User: How does this minibinder sit on its target, an RNA methyltransferase from seed plants?

Target: MGVLPWSCRCGLNPSPSKSRGAPARPPPATRGRRSKYTGQSVRVMPMRVLTVGKKRSQGTQLLLEEYKEKLGHYCDVEDTLIKSNPKLTSDVKVQIEAEDASMMQQLKAEDFVVVLDENGKDLISEQIADLIGDAGNTGSSRLTFCIGGPYGLGEQVRERADATIRLSSLVLNHQVALIVLMEQLYRAWTIIKGQKYHH

Starting design: GPVSDSELAREFLRLLQERGLSEDEMIAGIAAMAFRDDIDALLEKVRQLPPEEAEELERGIYMFLEFYAAYQRRARRRRR

Modelled complex:
């Protein structure tokens, strides 16, 4: 089993890289591909993260703010907590529909919408950097990530999505998913800016 | 897949799910992984929280640090 990184899961670059400038490529054995936006000027859009959930603990909020500070070096970042189960119902379908409507009210036509879903694409950090860069080239003015509550995202948000991704092959609850998303957004921006992910 | 591509992150996330930790413990472990080069600063901020919350976050941070020390030892042996 060794130390094969999970970044080798796909094995192939699904789209060609557009820029090079690098010396002869090392053997392709283990690595995914570099982002086509590595070291390039990317149109910077504000980012927004929408999470359906309950009030966060002070600890969670502290750590979220640490990530927002690190990301703030690259772009404006806002997070919005959407109230879970606003109708206080025991009917799961009604709960999902109400949360869906609340989230849809936060989305705008000019958003590039990324939903997090267990059936979404597994992306390595370079592919997330590509997603950020591509979103900036679509004419969108805001990059918005959506994390559903305990029963997932509703149909309207899923139909609105411009991309659907999965954070991990392991099942994560929505609050852990938020922090993992923030970490991955930070790593993707370091790739875009041509910096090594440190630390 | 995970948003992080590193073997470190993959191994640690798997550990988190196996241990039955609270959300705050898991989140603190992930943050410790990210901020490991300045862990004393993170711990200082965490210790300003109410004691019960601080204790949970510290458990998550120390769990990562223990995991990371073992990970680094394995990585050094593989290079030799």
């Amino acid at each position: 089993m060794g130390v094969l990184p999970w970044s080798c899961r796909c094995g192939l670059n699904p789209s060609p890289s557009k820029s090079r400038g690098a010396p002869a490529r090392p053997p392709p054995a283990t690595r995914g591909r570099r982002s086509k936006y590595t070291g390039q000027s990317v149109r910077v859009m504000p980012m927004r993260v929408l999470t359906v959930g309950k009030k966060r603990s002070q600890g969670t909020q502290l750590l979220l703010e640490e990530y927002k500070e690190k990301l703030g070096h690259y772009c404006d970042v806002e997070d919005t907590l959407i109230k879970s189960n606003p109708k206080l119902t025991s009917d799961v379908k009604v709960q999902i529909e109400a949360e869906d409507a609340s989230m849809m009210q936060q989305l705008k036509a000019e958003d590039f919408v990324v939903v997090l879903d267990e059936n979404g694409k597994d992306l390595i950090s370079e592919q997330i950097a590509d997603l950020i860069g591509d979103a900036g080239n679509t004419g969108s003015s805001r990059l918005t990530f959506c994390i559903g509550g305990p029963y997932g995202l509703g149909e309207q948000v899923r139909e609105r999505a411009d991309a659907t991704i999965r954070l991990s092959s392991l099942v994560l609850n929505h609050q852990v998913a938020l922090i993992v998303l923030m970490e991955q957004l930070y790593r993707a921006w370091t790739i875009i800016k041509g910096q090594k992910y440190h630390h | 897949g995970p948003v992080s591509d590193s073997e470190l992150a993959r191994e640690f996330l798997r550990l988190l799910q196996e241990r039955g930790l609270s959300e705050d413990e898991m989140i603190a472990g992930i943050a410790a992984m990210a901020f490991r080069d300045d862990i004393d600063a993170l711990l200082e901020k965490v210790r300003q929280l109410p004691p019960e919350e601080a204790e949970e976050l510290e458990r998550g941070i120390y769990m990562f640090l223990e995991f990371y020390a073992a990970y680094q030892r394995r990585a050094r042996r593989r290079r030799r």

Model: Binder helix 2 lies across the target's helices, with I27, I30 and A31 against a hydrophobic patch of L63, V176 and I179, and A34 and F35 by Y67. Binder helix 1 reaches the loop around V171, while helices 3 and 4 flank the stretch from Q58 to E66. The structures are computed, so every binding effect here is a prediction, not a measurement.

User: What does K45N do?

Model: It is predicted to be severely damaging. K45, on binder helix 3, forms a salt bridge with target E66. The shorter, neutral asparagine manages only a hydrogen bond, and the binder shifts, suggesting that this acidic spot wants a positive partner.

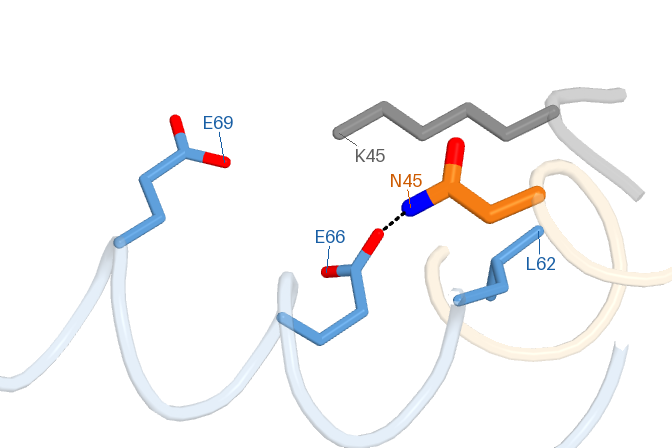
K45N near target L62, E66 and E69, with the old side chain gray, the new orange and target residues blue. The close-ups each come from a single predicted structure, whose polar contacts are dashed; some don't hold up in repeat predictions, and the text doesn't count them.

User: And I27V, on helix 2?

Model: This mutant is predicted to be tolerated, with no real change. Valine gives up target T60 and Q175 and the pose moves, but it still touches L63, V176 and I179, probably the contacts that matter.

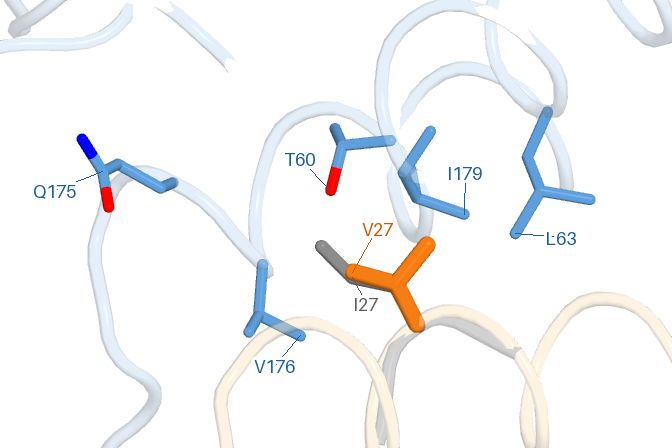
I27V with target T60, L63, Q175, V176 and I179.

User: How about E7V, on helix 1?

Model: It is predicted to be neutral. The binder repositions, but neither side chain makes lasting contact with the target.

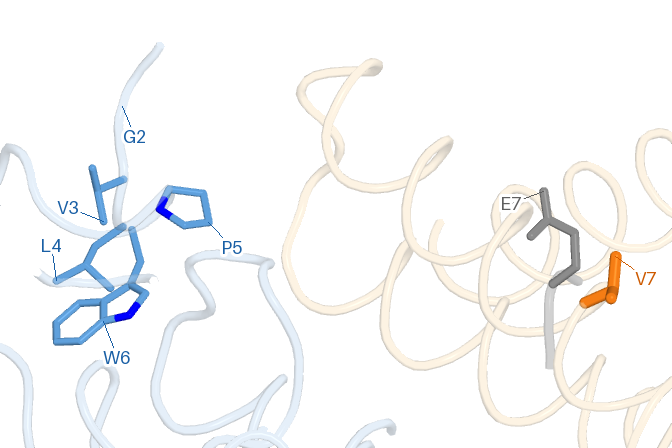
E7V with target G2, V3, L4, P5 and W6.

User: What happens with A28F, on helix 2?

Model: The prediction is heavy damage. Alanine just grazes target L63, whereas phenylalanine presses on G59 and L63. Binder I27, I30 and L57 each lose a contact, so the ring probably wedges the surfaces apart.

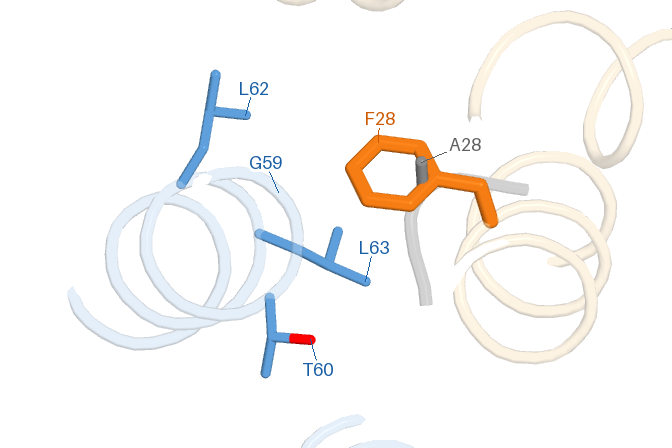
A28F with target G59, T60, L62 and L63.

User: And E7D+E53M?

Model: The pair is predicted to be damaging. Position 7 still has no stable partner. On helix 4, methionine lies against target Q58 and G59 but cannot make glutamate's hydrogen bonds to their backbone. That is a plausible cause, though neither change is isolated.

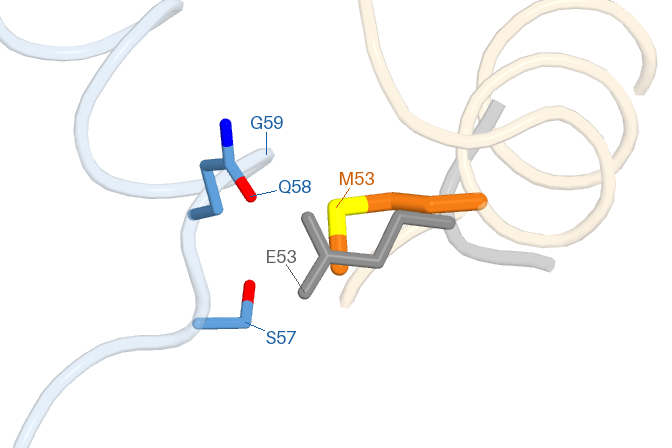
E53M with target S57, Q58 and G59.

User: What about S6D, on helix 1?

Model: It is predicted to be advantageous and becomes the incumbent. Serine only brushes target R187, while aspartate forms a salt bridge with it and hydrogen-bonds to S125. This likely anchors helix 1, although contacts along helix 2 also rearrange.

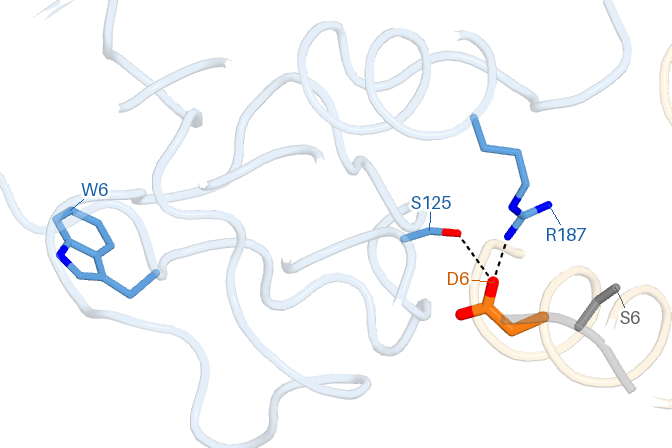
S6D with target W6, S125 and R187.

User: What does adding A9R do?

Model: It is predicted to be tolerated, without gain, so it is not kept. Alanine has no steady partner; arginine reaches from helix 1 to target S125 and Q184 and forms a salt bridge with E183. Meanwhile, target R187 switches from binder D6 to D5, so the gains and losses may cancel.

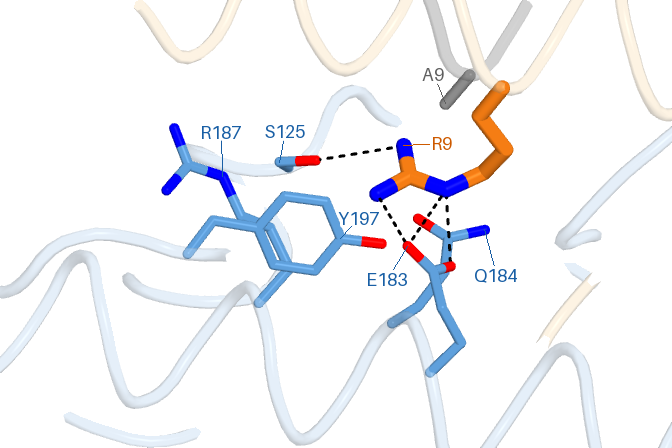
A9R with target S125, E183, Q184, R187 and Y197.

User: And L13A+F35Y?

Model: This mutant is predicted to be strongly damaging. On helix 1, alanine settles against target S169 and L170, which leucine hardly reaches. On helix 2, tyrosine keeps target K70 but loses phenylalanine's packing against E66 and Y67. The added hydroxyl may fit poorly, but either change could be responsible.

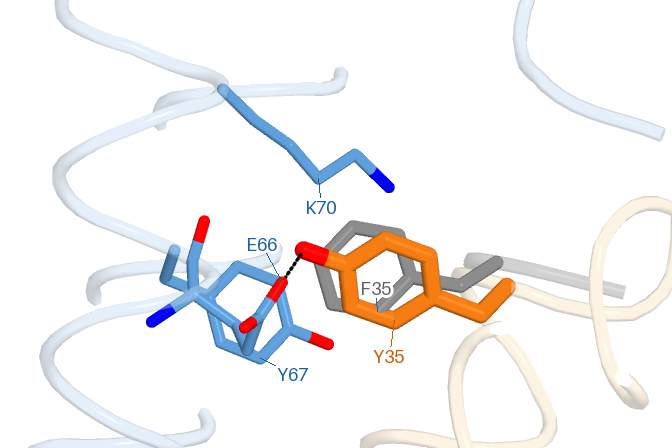
F35Y with target E66, Y67 and K70.

User: How does I30T+L42P fare?

Model: Severe damage is predicted. Threonine retains target I179 but loses E183 and the backbone hydrogen bond to Y67. Proline removes a glancing contact with target L63 and E66 and may distort binder helix 3. Their effects cannot be separated.

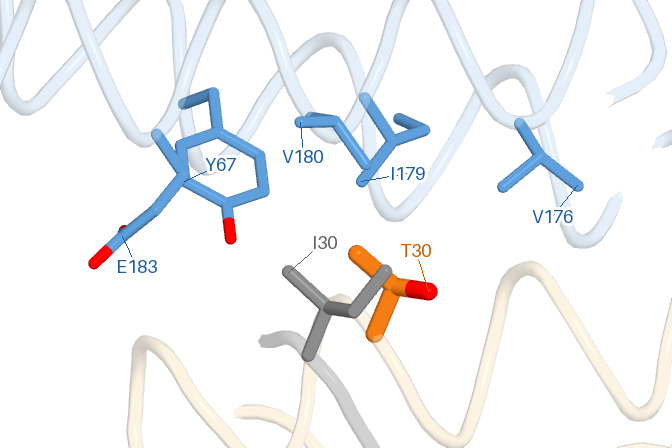
I30T with target Y67, V176, I179, V180 and E183.

User: What about A9R+A34T?

Model: The combination is predicted to be advantageous, and it replaces the incumbent. R9 again engages target S125, E183 and Q184. Where alanine touches target Y67 and Y197, threonine adds a hydrogen bond to Y67 and packing against E183 and Y186. Binder D6 loses its salt bridge but gains I124 and the S125 backbone. Since A9R alone is neutral, T34 appears to make the difference, though it may need R9.

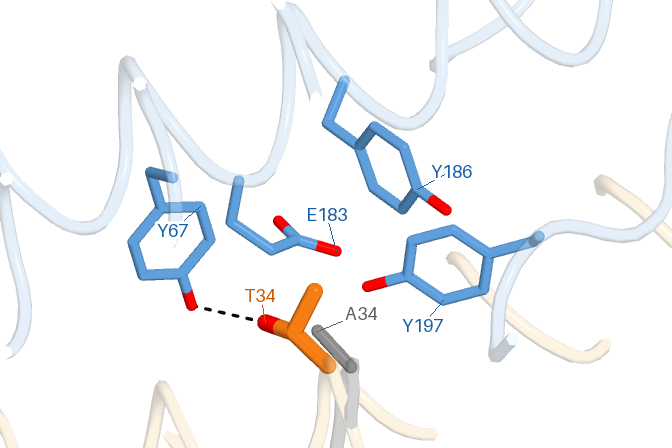
A34T with target Y67, E183, Y186 and Y197.

User: How does I27V behave in this background?

Model: It is predicted to be tolerated, leaving the incumbent in place. Valine again lets go of target T60 and Q175 while holding the hydrophobic patch, and binder I30 picks up E183.

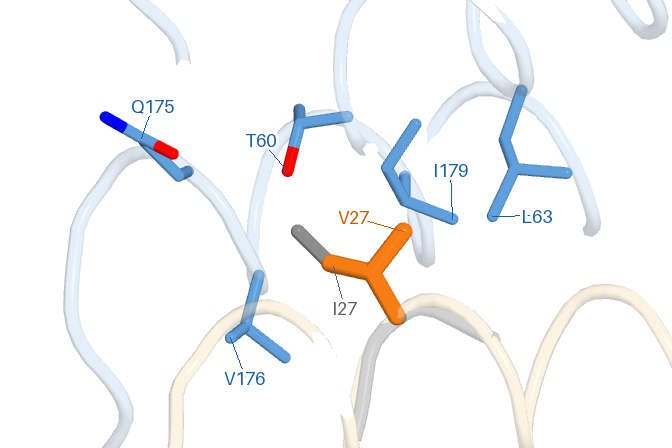
I27V with target T60, L63, Q175, V176 and I179.

User: And D5E+E58Q?

Model: No appreciable change is predicted. On helix 1, glutamate loses aspartate's salt bridge to target R187 and its contact with Y197. Binder position 58, on helix 4, has no steady partner either way. New hydrogen bonds from binder E53 may compensate.

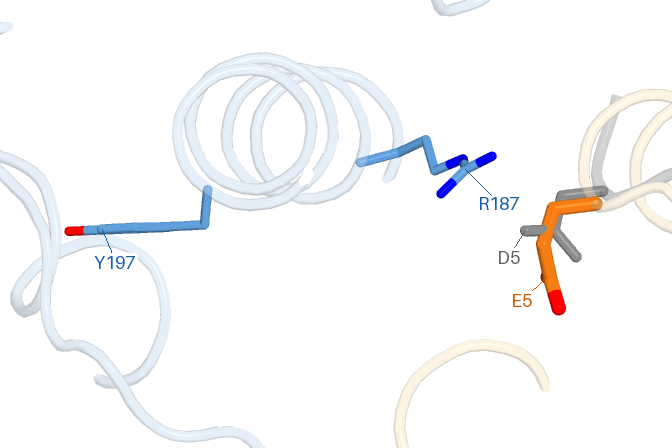
D5E with target R187 and Y197.

User: What does I27V+V46I do?

Model: It is predicted to be tolerated, with no benefit. V27 keeps the same hydrophobic contacts, and position 46, on helix 3, makes no lasting target contact as valine or isoleucine.

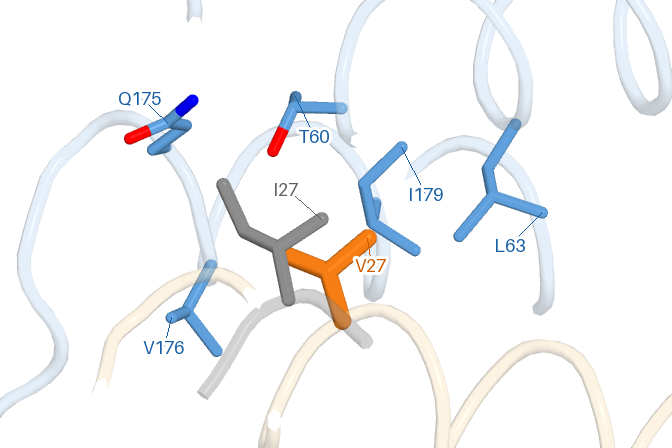
I27V with target T60, L63, Q175, V176 and I179.

User: And R9L+T34Y?

Model: This pair is predicted to be highly damaging. Leucine trades arginine's polar network for a contact with target V180. Tyrosine stays against target Y67 and E183 but loses Y186, Y197 and the hydrogen bond to Y67. Lost charge pairing and excess bulk could both contribute.

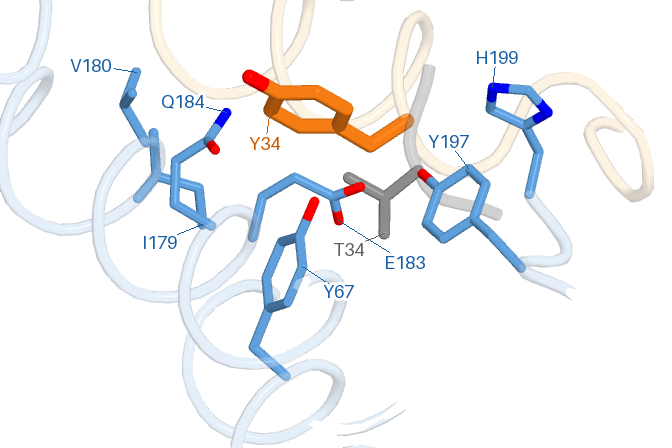
T34Y with target Y67, I179, V180, E183, Q184, Y197 and H199.

User: How about D5E+M26Q?

Model: The mutant is predicted to be neutral. E5 rests on target R187 and Y197 without a salt bridge, again suggesting that this bridge is dispensable. On helix 2, glutamine touches target V176 just as methionine does.

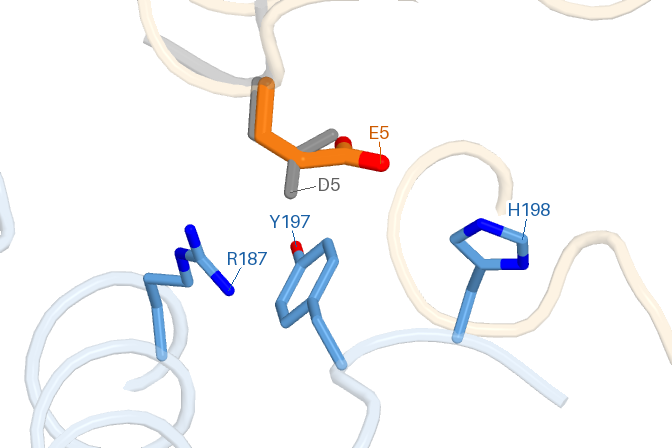
D5E with target R187, Y197 and H198.

User: And M26Q alone?

Model: It is predicted to be tolerated, with no net effect, and is not kept. The contact with target V176 survives, so this position seems to accept a polar side chain of similar length.

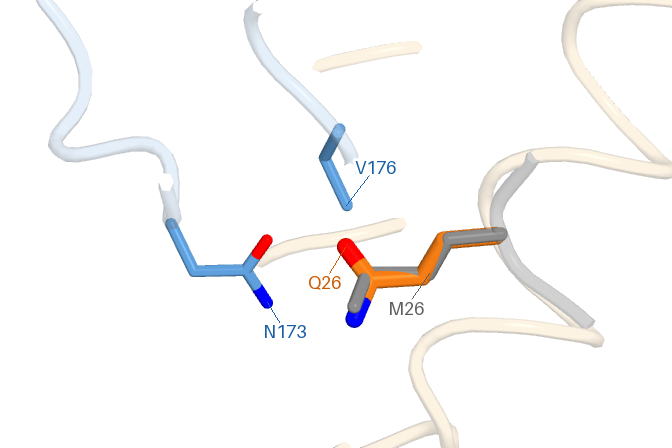
M26Q with target N173 and V176.

User: Which design comes out best?

Model: The incumbent carrying S6D+A9R+A34T, which is predicted to bind far better than the start, with a confidently modeled interface.

Final design: GPVSDDELRREFLRLLQERGLSEDEMIAGIAAMTFRDDIDALLEKVRQLPPEEAEELERGIYMFLEFYAAYQRRARRRRR

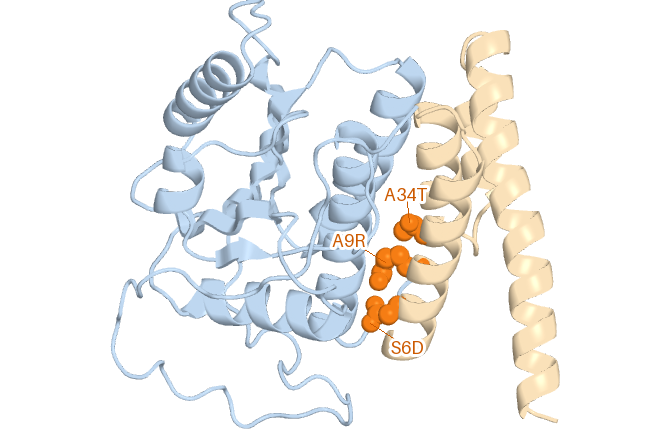
The final complex, with the target pale blue, the binder pale orange and side chains that differ from the start as orange spheres.

User: What does this target want from a binder?

Model: The predictions favor a hydrophobic center with well-matched polar groups around it. On helix 2, that means isoleucine or valine at 27 for the target's L63, V176 and I179, a small residue at 28, and threonine at 34 to hydrogen-bond with Y67. Around this, they favor aspartate at 6 near target S125, arginine at 9 facing E183 when paired with T34, and lysine at 45 facing E66. Binder I30, F35 and E53 look worth keeping, though that evidence comes from paired changes. Positions 5, 7, 26, 46 and 58 accept at least some substitution.

The clearest things to avoid are a bulky ring at 28 and loss of the positive charge at 45. Tyrosine at 34 or 35, leucine at 9, alanine at 13 and proline at 42 are also suspect, each appearing only in a pair predicted to be damaging.